# Mutating a minibinder against a nucleotidyltransferase domain protein

## The starting design

The starting design is a helical minibinder of 77 residues, modeled against a polymerase beta nucleotidyltransferase domain-containing protein from Dissulfurispira thermophila.

Target sequence: MPDKVDIFRHMKDNLSSAEIPAEIVAVYLYGSALEGRLRGDSDIDIAILPSPNVAEDDVLRLISIMEDIVTKKAKEIGLNNKVSVFNLKGRLVSVLLQYSVISNGSLIYELQQLRPYRRAFENYVKSEYFDFIPYYRELTEIRHGKAEV

Starting binder sequence: GVPELMARLEELMRAGEPELEEELIQVVEELLRDPEVDEEQAEDIVNKVVVYLFKQGSQEGIIRVLAIYAEVLEERQ

The predicted pose of the binder on its target:
């Protein structure tokens, strides 16, 4: 059985621009597959960063393509787990989830000529996360602290 | 020169005024096309500017800056 390092390494070594649509700037692996705790009933968790000019309707197509690509790569090392892909820029995706993926996940593919865009997106998410967290804690304390006092 | 352009860029980003975005993009283009700006510096400039444009909510600005960057990379081939 491959371990988590083998899964990450296999994906990173075998995802290429020849297969991945040019509209995808970056692909991240996160969750249990990255941590080496992938069970037979767990998903292989993938996030994609689409380029800035991709229409929202086209992102569903990109998700489907990436699911197929990752499923094929997983089968090459004997994994038949369901692959779950989501759009890191989706309108319902929280900054908490975005931060978790970029900080705790691993980059397994990037389009080199758009590296500054990916880096800027990551820096923007980090900035929003750290600006938001003190405010979120303050709001949470107000709601819970009023039981009080 | 590059130091003066960088100072102007920082001033424009600090001001944060949407009506100055056209000047900001022109300063970015002048920087990216300057032969004294190497590949690493160009990436850093684009990164900072795109972060700023994300915060401004300017997807159009992001697309314009990335188009300029792509042109410059091709010209340097």
């Amino acid at each position: 059985m491959p371990d988590k390092v083998d899964i990450f390494r296999h994906m990173k070594d075998n995802l290429s621009s020849a297969e991945i649509p040019a509209e995808i700037v970056a692909v991240y692996l996160y969750g249990s597959a990255l941590e080496g705790r992938l069970r037979g009933d767990s998903d292989i968790d993938i996030a994609i960063l689409p380029s800035p000019n991709v229409a929202e309707d086209d992102v569903l197509r990109l998700i489907s393509i990436m699911e197929d690509i990752v499923t094929k790569k997983a089968k090459e090392i004997g994994l038949n787990n369901k692959v779950s892909v989501f759009n890191l820029k989706g309108r319902l995706v929280s900054v908490l989830l975005q931060y978790s993926v970029i900080s705790n996940g691993s980059l397994i593919y990037e389009l080199q000529q758009l590296r500054p865009y990916r880096r800027a997106f990551e820096n923007y998410v980090k900035s929003e996360y750290f600006d938001f967290i003190p405010y979120y804690r303050e709001l949470t304390e107000i709601r819970h602290g009023k039981a009080e006092v | 020169g590059v130091p003066e352009l960088m100072a102007r860029l920082e001033e424009l980003m600090r001001a944060g005024e949407p009506e100055l975005e056209e000047e900001l993009i022109q300063v970015v283009e002048e920087l990216l096309r300057d032969p004294e700006v190497d590949e690493e510096q160009a990436e850093d400039i684009v990164n900072k500017v795109v972060v700023y444009l994300f915060k401004q909510g300017s997807q159009e600005g992001i697309i314009r800056v990335l188009a300029i960057y792509a042109e410059v990379l091709e010209e340097r081939q």

The binder's third helix lies along the target's helical stretch from P116 to S127, while its fourth reaches the target's loop residues P52, N53 and L114. All structures and outcomes here are computed, so every statement about binding is a prediction from a modeled interface, not a measurement. Mutated positions always belong to the binder, and each mutant is built from and compared with the incumbent, the best design so far.

## V to Y at position 46 and K to F at position 55

This mutant is far inferior by the score. In the incumbent's third helix, V46 rests on the target's P116, while K55 lies against Y124 and hydrogen-bonds to S127. With both aromatic replacements, no reliable pose emerges, and their effects cannot be separated.

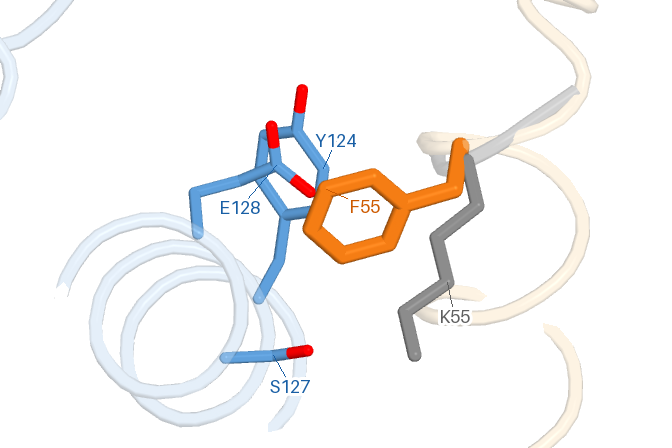
K to F at position 55, overlaid on the incumbent's pose near Y124, S127 and E128, with the old side chain gray, the new one orange and target residues blue. These views use one predicted model apiece and draw its polar contacts as dashes; the text counts only contacts that most of the models share.

## F to M at position 54

The mutation is expected to help, and this mutant becomes the incumbent. Methionine, in the third helix, touches the same target residues as phenylalanine: Y117, A120, F121 and Y124. Its flexible chain may fit this largely aromatic patch better than a rigid ring. The binder's E43 and Q59 also gain packing against the target's R115 and P52, respectively.

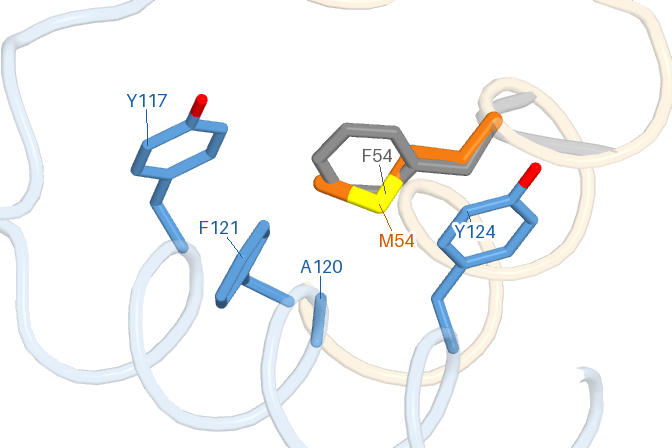
F to M at position 54, beside the target's Y117, A120, F121 and Y124.

## E to G at position 36

The score is essentially unchanged, and the incumbent stays. Neither glutamate nor glycine at this loop position makes lasting contact with the target.

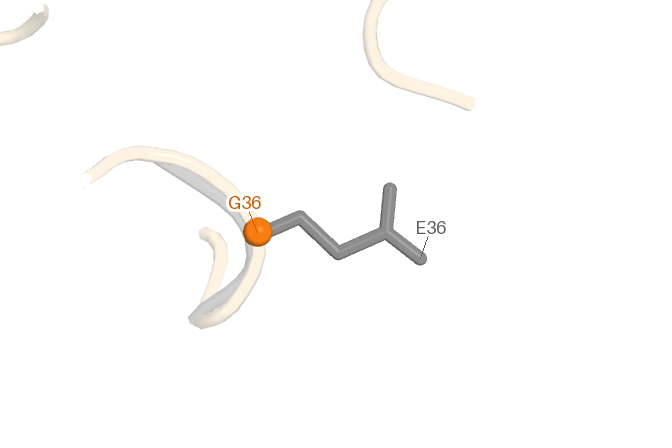
E to G at position 36, with no target residue close enough to draw.

## E to Q at position 30

This mutation is expected to be neutral and is not kept. It removes a charge from the second helix, away from the interface. The binder's Q59 stops packing against the target's P52, at no evident cost.

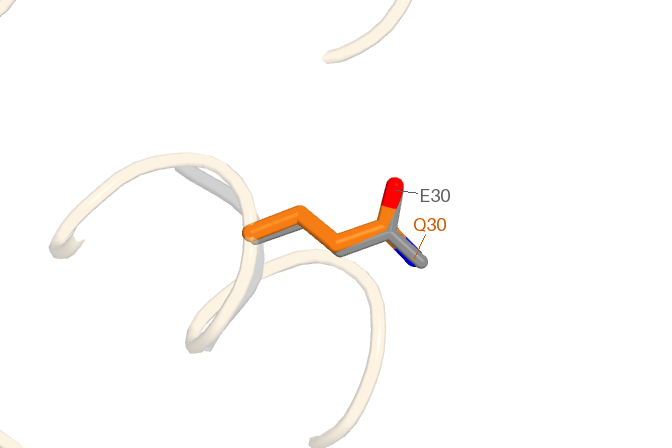
E to Q at position 30, with no target residue within drawing range.

## E to V at position 43 and M to Y at position 54

Together these mutations are expected to hurt greatly. The mutant has no dependable pose. Valine cannot form the salt bridges that E43, in the third helix, makes with the target's R115 and R119, and tyrosine brings a rigid ring and a hydroxyl to methionine's patch. Either or both could be responsible.

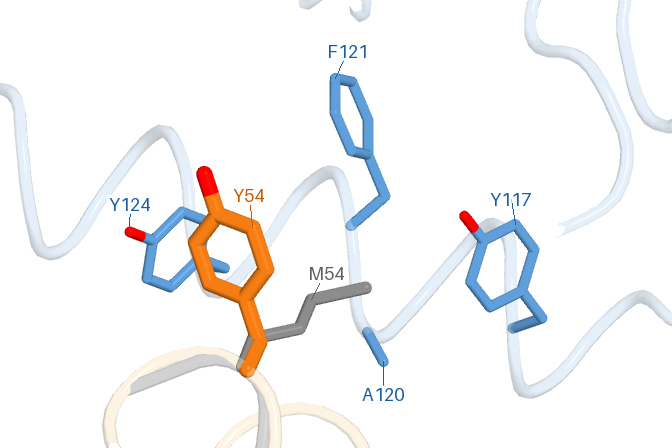
M to Y at position 54, overlaid on the incumbent's pose near the target's Y117, A120, F121 and Y124.

## M to S at position 54

By the score, serine is far inferior. The model no longer places the binder with confidence. A small polar side chain probably cannot cover the target patch from Y117 to Y124 that both methionine and phenylalanine reach.

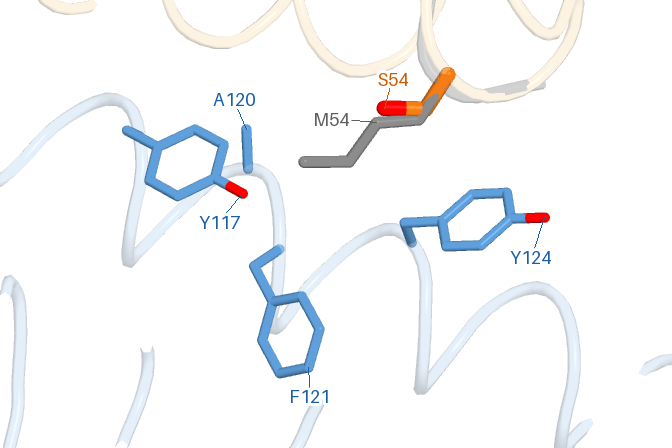
M to S at position 54, with the target's Y117, A120, F121 and Y124.

## N to K at position 47

Lysine is expected to hurt badly. In the third helix, N47 leans on the target's R119 and hydrogen-bonds to N123 and the backbone of A120. The mutant finds no convincing pose, perhaps because a long, positively charged side chain fits poorly beside the target's arginines.

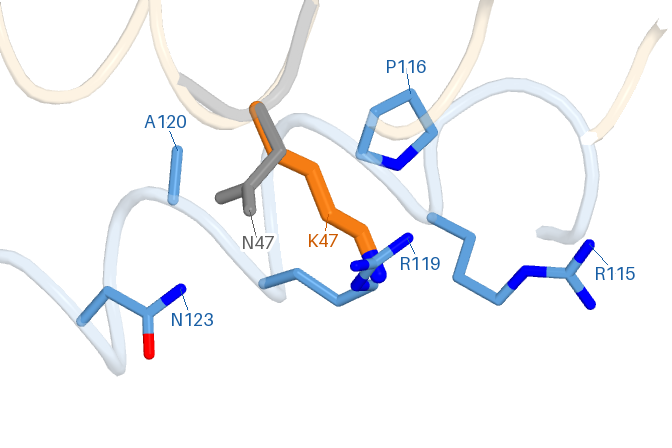
N to K at position 47, overlaid on the incumbent's pose near the target's R115, P116, R119, A120 and N123.

## D to N at position 34 and A to L at position 70

The double mutant is superior by the score and becomes the incumbent. Loop position 34 has no stable target contact before or after. In the fourth helix, L70 reaches the target's Q113 and L114, which alanine does not, while the binder's E43 loses its packing on R115. The added nonpolar contact is a plausible explanation, but neither mutation is tested alone.

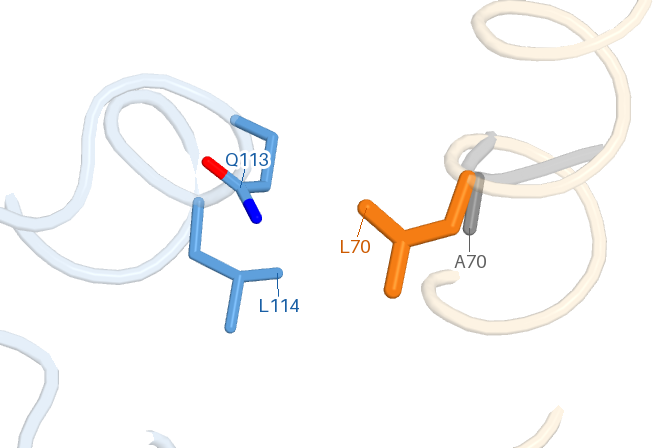
A to L at position 70, beside the target's Q113 and L114.

## E to D at position 10

No appreciable effect is expected, so E10 remains. The mutation shortens an acidic side chain in the first helix, and neither version engages the target.

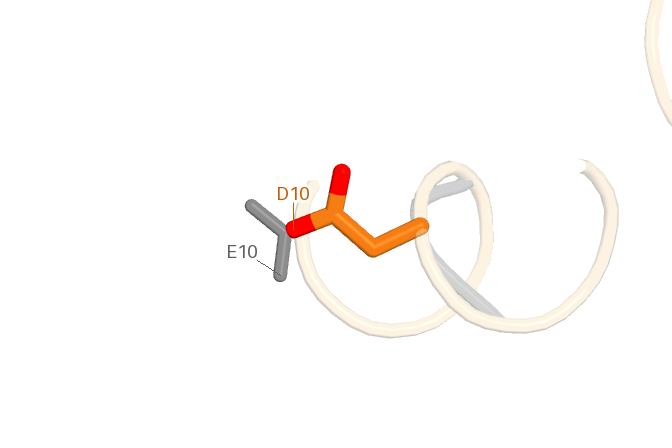
E to D at position 10, with no target residue near enough to show.

## N to V at position 47

Valine is expected to help and is carried forward. It gives up asparagine's hydrogen bonds and packs against the target's P116, R119 and A120, although the binder's V50 loses a contact with Y117. Given the lysine result, this site seems to prefer a compact, uncharged side chain, with nonpolar packing worth more than the hydrogen bonds.

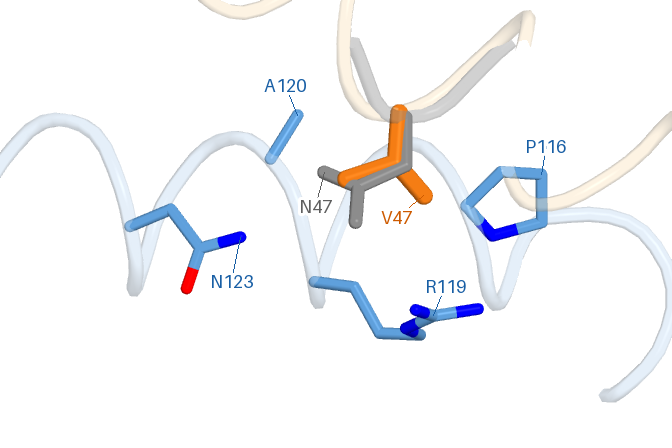
N to V at position 47, among the target's P116, R119, A120 and N123.

## L to V at position 73

The mutant scores level with the incumbent, which stays. L73, in the fourth helix, touches the target's Q113, whereas the shorter valine makes no lasting contact. This peripheral interaction appears dispensable.

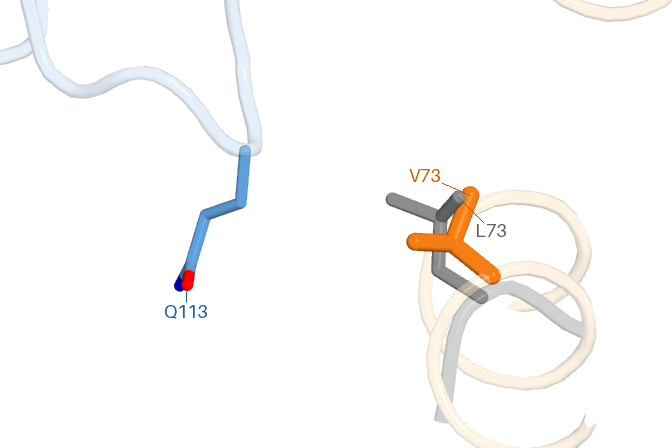
L to V at position 73, near the target's Q113.

## Q to L at position 59 and I to L at position 63

This pair is expected neither to help nor to hurt, and is not adopted. In the fourth helix, L59 still packs against the target's P52 but lacks glutamine's hydrogen bond to its backbone. L63 covers P52 and N53 as isoleucine does.

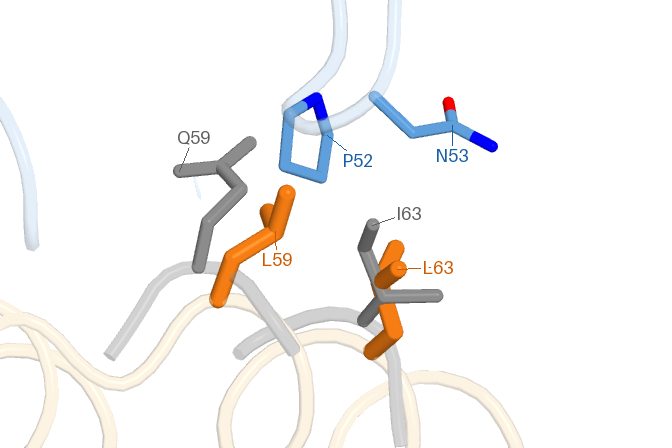
Q to L at position 59 and I to L at position 63, beside the target's P52 and N53.

## I to V at position 63

Again the score hardly moves, and I63 stays. The smaller valine retains the target's P52 but loses N53, suggesting that the latter contact adds little.

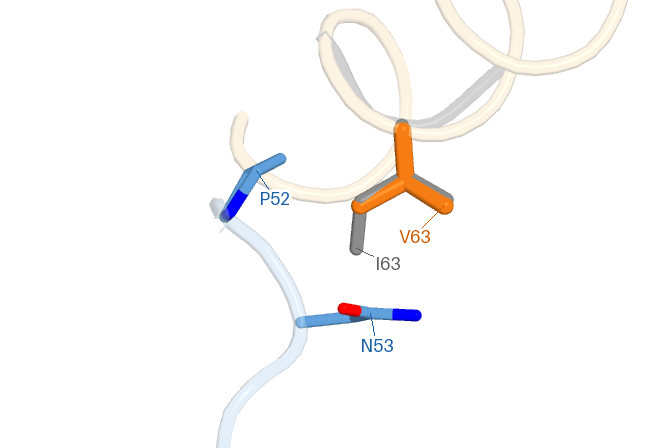
I to V at position 63, near the target's P52 and N53.

## V to E at position 50 and K to R at position 55

The score marks this mutant as far inferior. The binder shifts to a different pose. There E50 hydrogen-bonds to the target's S94 and touches L97, while R55 forms salt bridges with the target's D43 and D45 and hydrogen-bonds to S84. Placing a charge where V50 rests on the target's A120 may disfavor the original pose, although the two mutations are not separated.

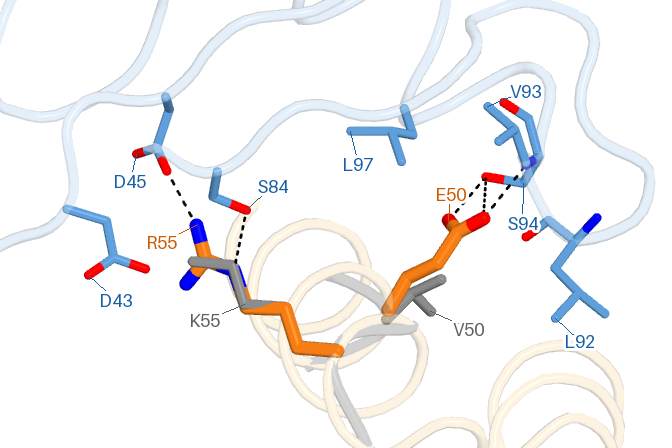
V to E at position 50 and K to R at position 55, with the incumbent laid onto the mutant's pose near the target's D43, D45, S84, S94 and L97.

## V to Y at position 46

On its own, this mutation is expected to hurt severely. Tyrosine keeps the contact with the target's P116 and adds Y117, but the binder's L66 loses its own contact with Y117. The large ring probably crowds a space suited to valine. This could also account for the first mutant, leaving the effect of F55 unknown.

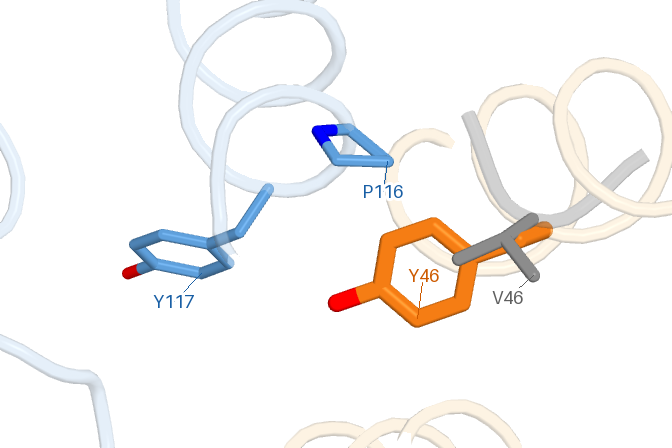
V to Y at position 46, beside the target's P116 and Y117.

## I to M at position 63

Methionine is comparable by the score and is not retained. It covers the target's P52 and N53 just as isoleucine does, suggesting that this site accepts varied nonpolar shapes.

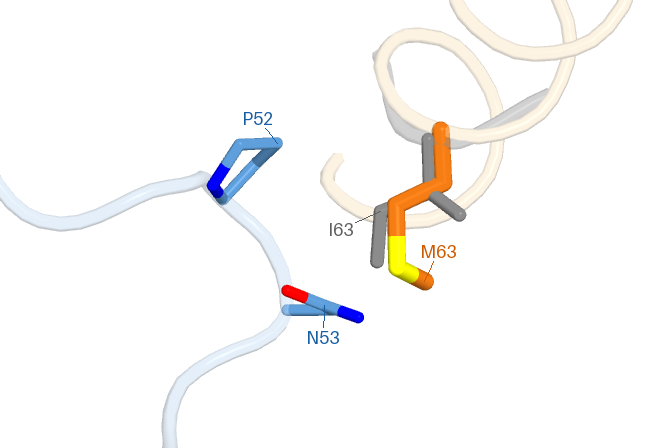
I to M at position 63, next to the target's P52 and N53.

## K to Q at position 55 and Q to G at position 59

Little change is expected, and the incumbent stands. Q55 still lies against the target's Y124 but loses the hydrogen bond to S127, while G59 gives up steady contact with P52. Neither lost interaction appears essential.

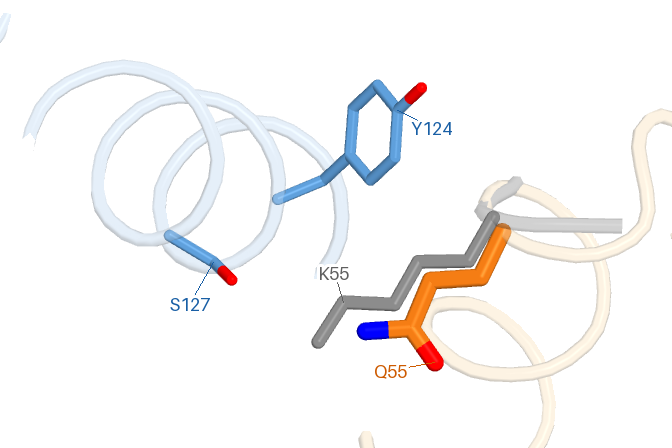
K to Q at position 55, near the target's Y124 and S127.

## K to I at position 55 and Q to N at position 59

This mutant roughly ties the incumbent and does not replace it. I55 keeps the packing on the target's Y124 without the bond to S127. N59 preserves the hydrogen bond to the P52 backbone but loses the packing there. Both positions seem permissive.

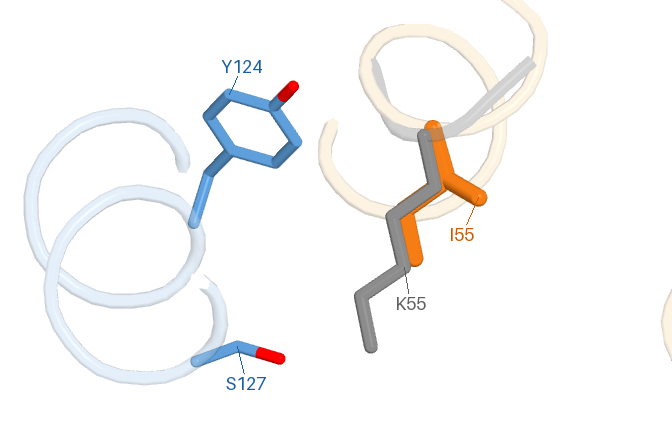
K to I at position 55, beside the target's Y124 and S127.

## The final design and the target's preferences

The best design carries D to N at position 34, N to V at position 47, F to M at position 54 and A to L at position 70. It is far superior to the start by the score, and its interface is predicted with confidence.

Final binder sequence: GVPELMARLEELMRAGEPELEEELIQVVEELLRNPEVDEEQAEDIVVKVVVYLMKQGSQEGIIRVLAIYLEVLEERQ

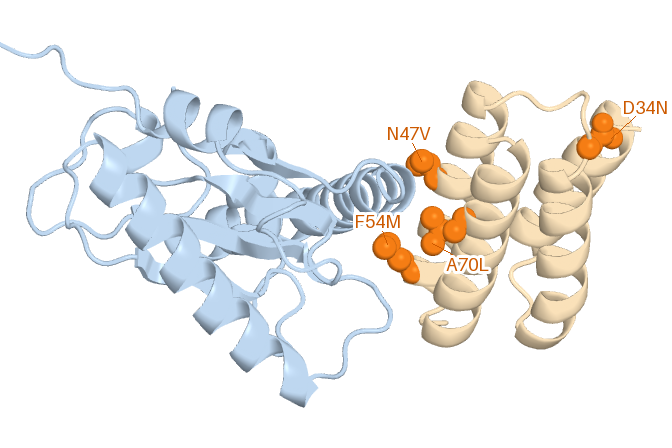
The final complex, with the target pale blue, the binder pale orange and side chains that differ from the start as orange spheres.

The predictions favor an interface carried by nonpolar residues of the binder's third helix: compact valines at positions 46, 47 and 50 over the target's P116 and A120, and methionine at 54 against Y117, F121 and Y124. The binder's acidic E43 and D44 complement the target's R115 and R119, though their individual worth is untested.

In the fourth helix, the binder's I62, L66 and Y69 supply further packing, and leucine at 70 probably helps by reaching the target's Q113 and L114. Position 63 accepts several nonpolar side chains, and positions 55, 59 and 73 allow some latitude.

The predictions argue against a bulky ring at position 46, a long positive side chain at 47 and a small polar one at 54. Glutamate at 50, valine at 43 and tyrosine at 54 also warrant caution, although each is tested only alongside another mutation.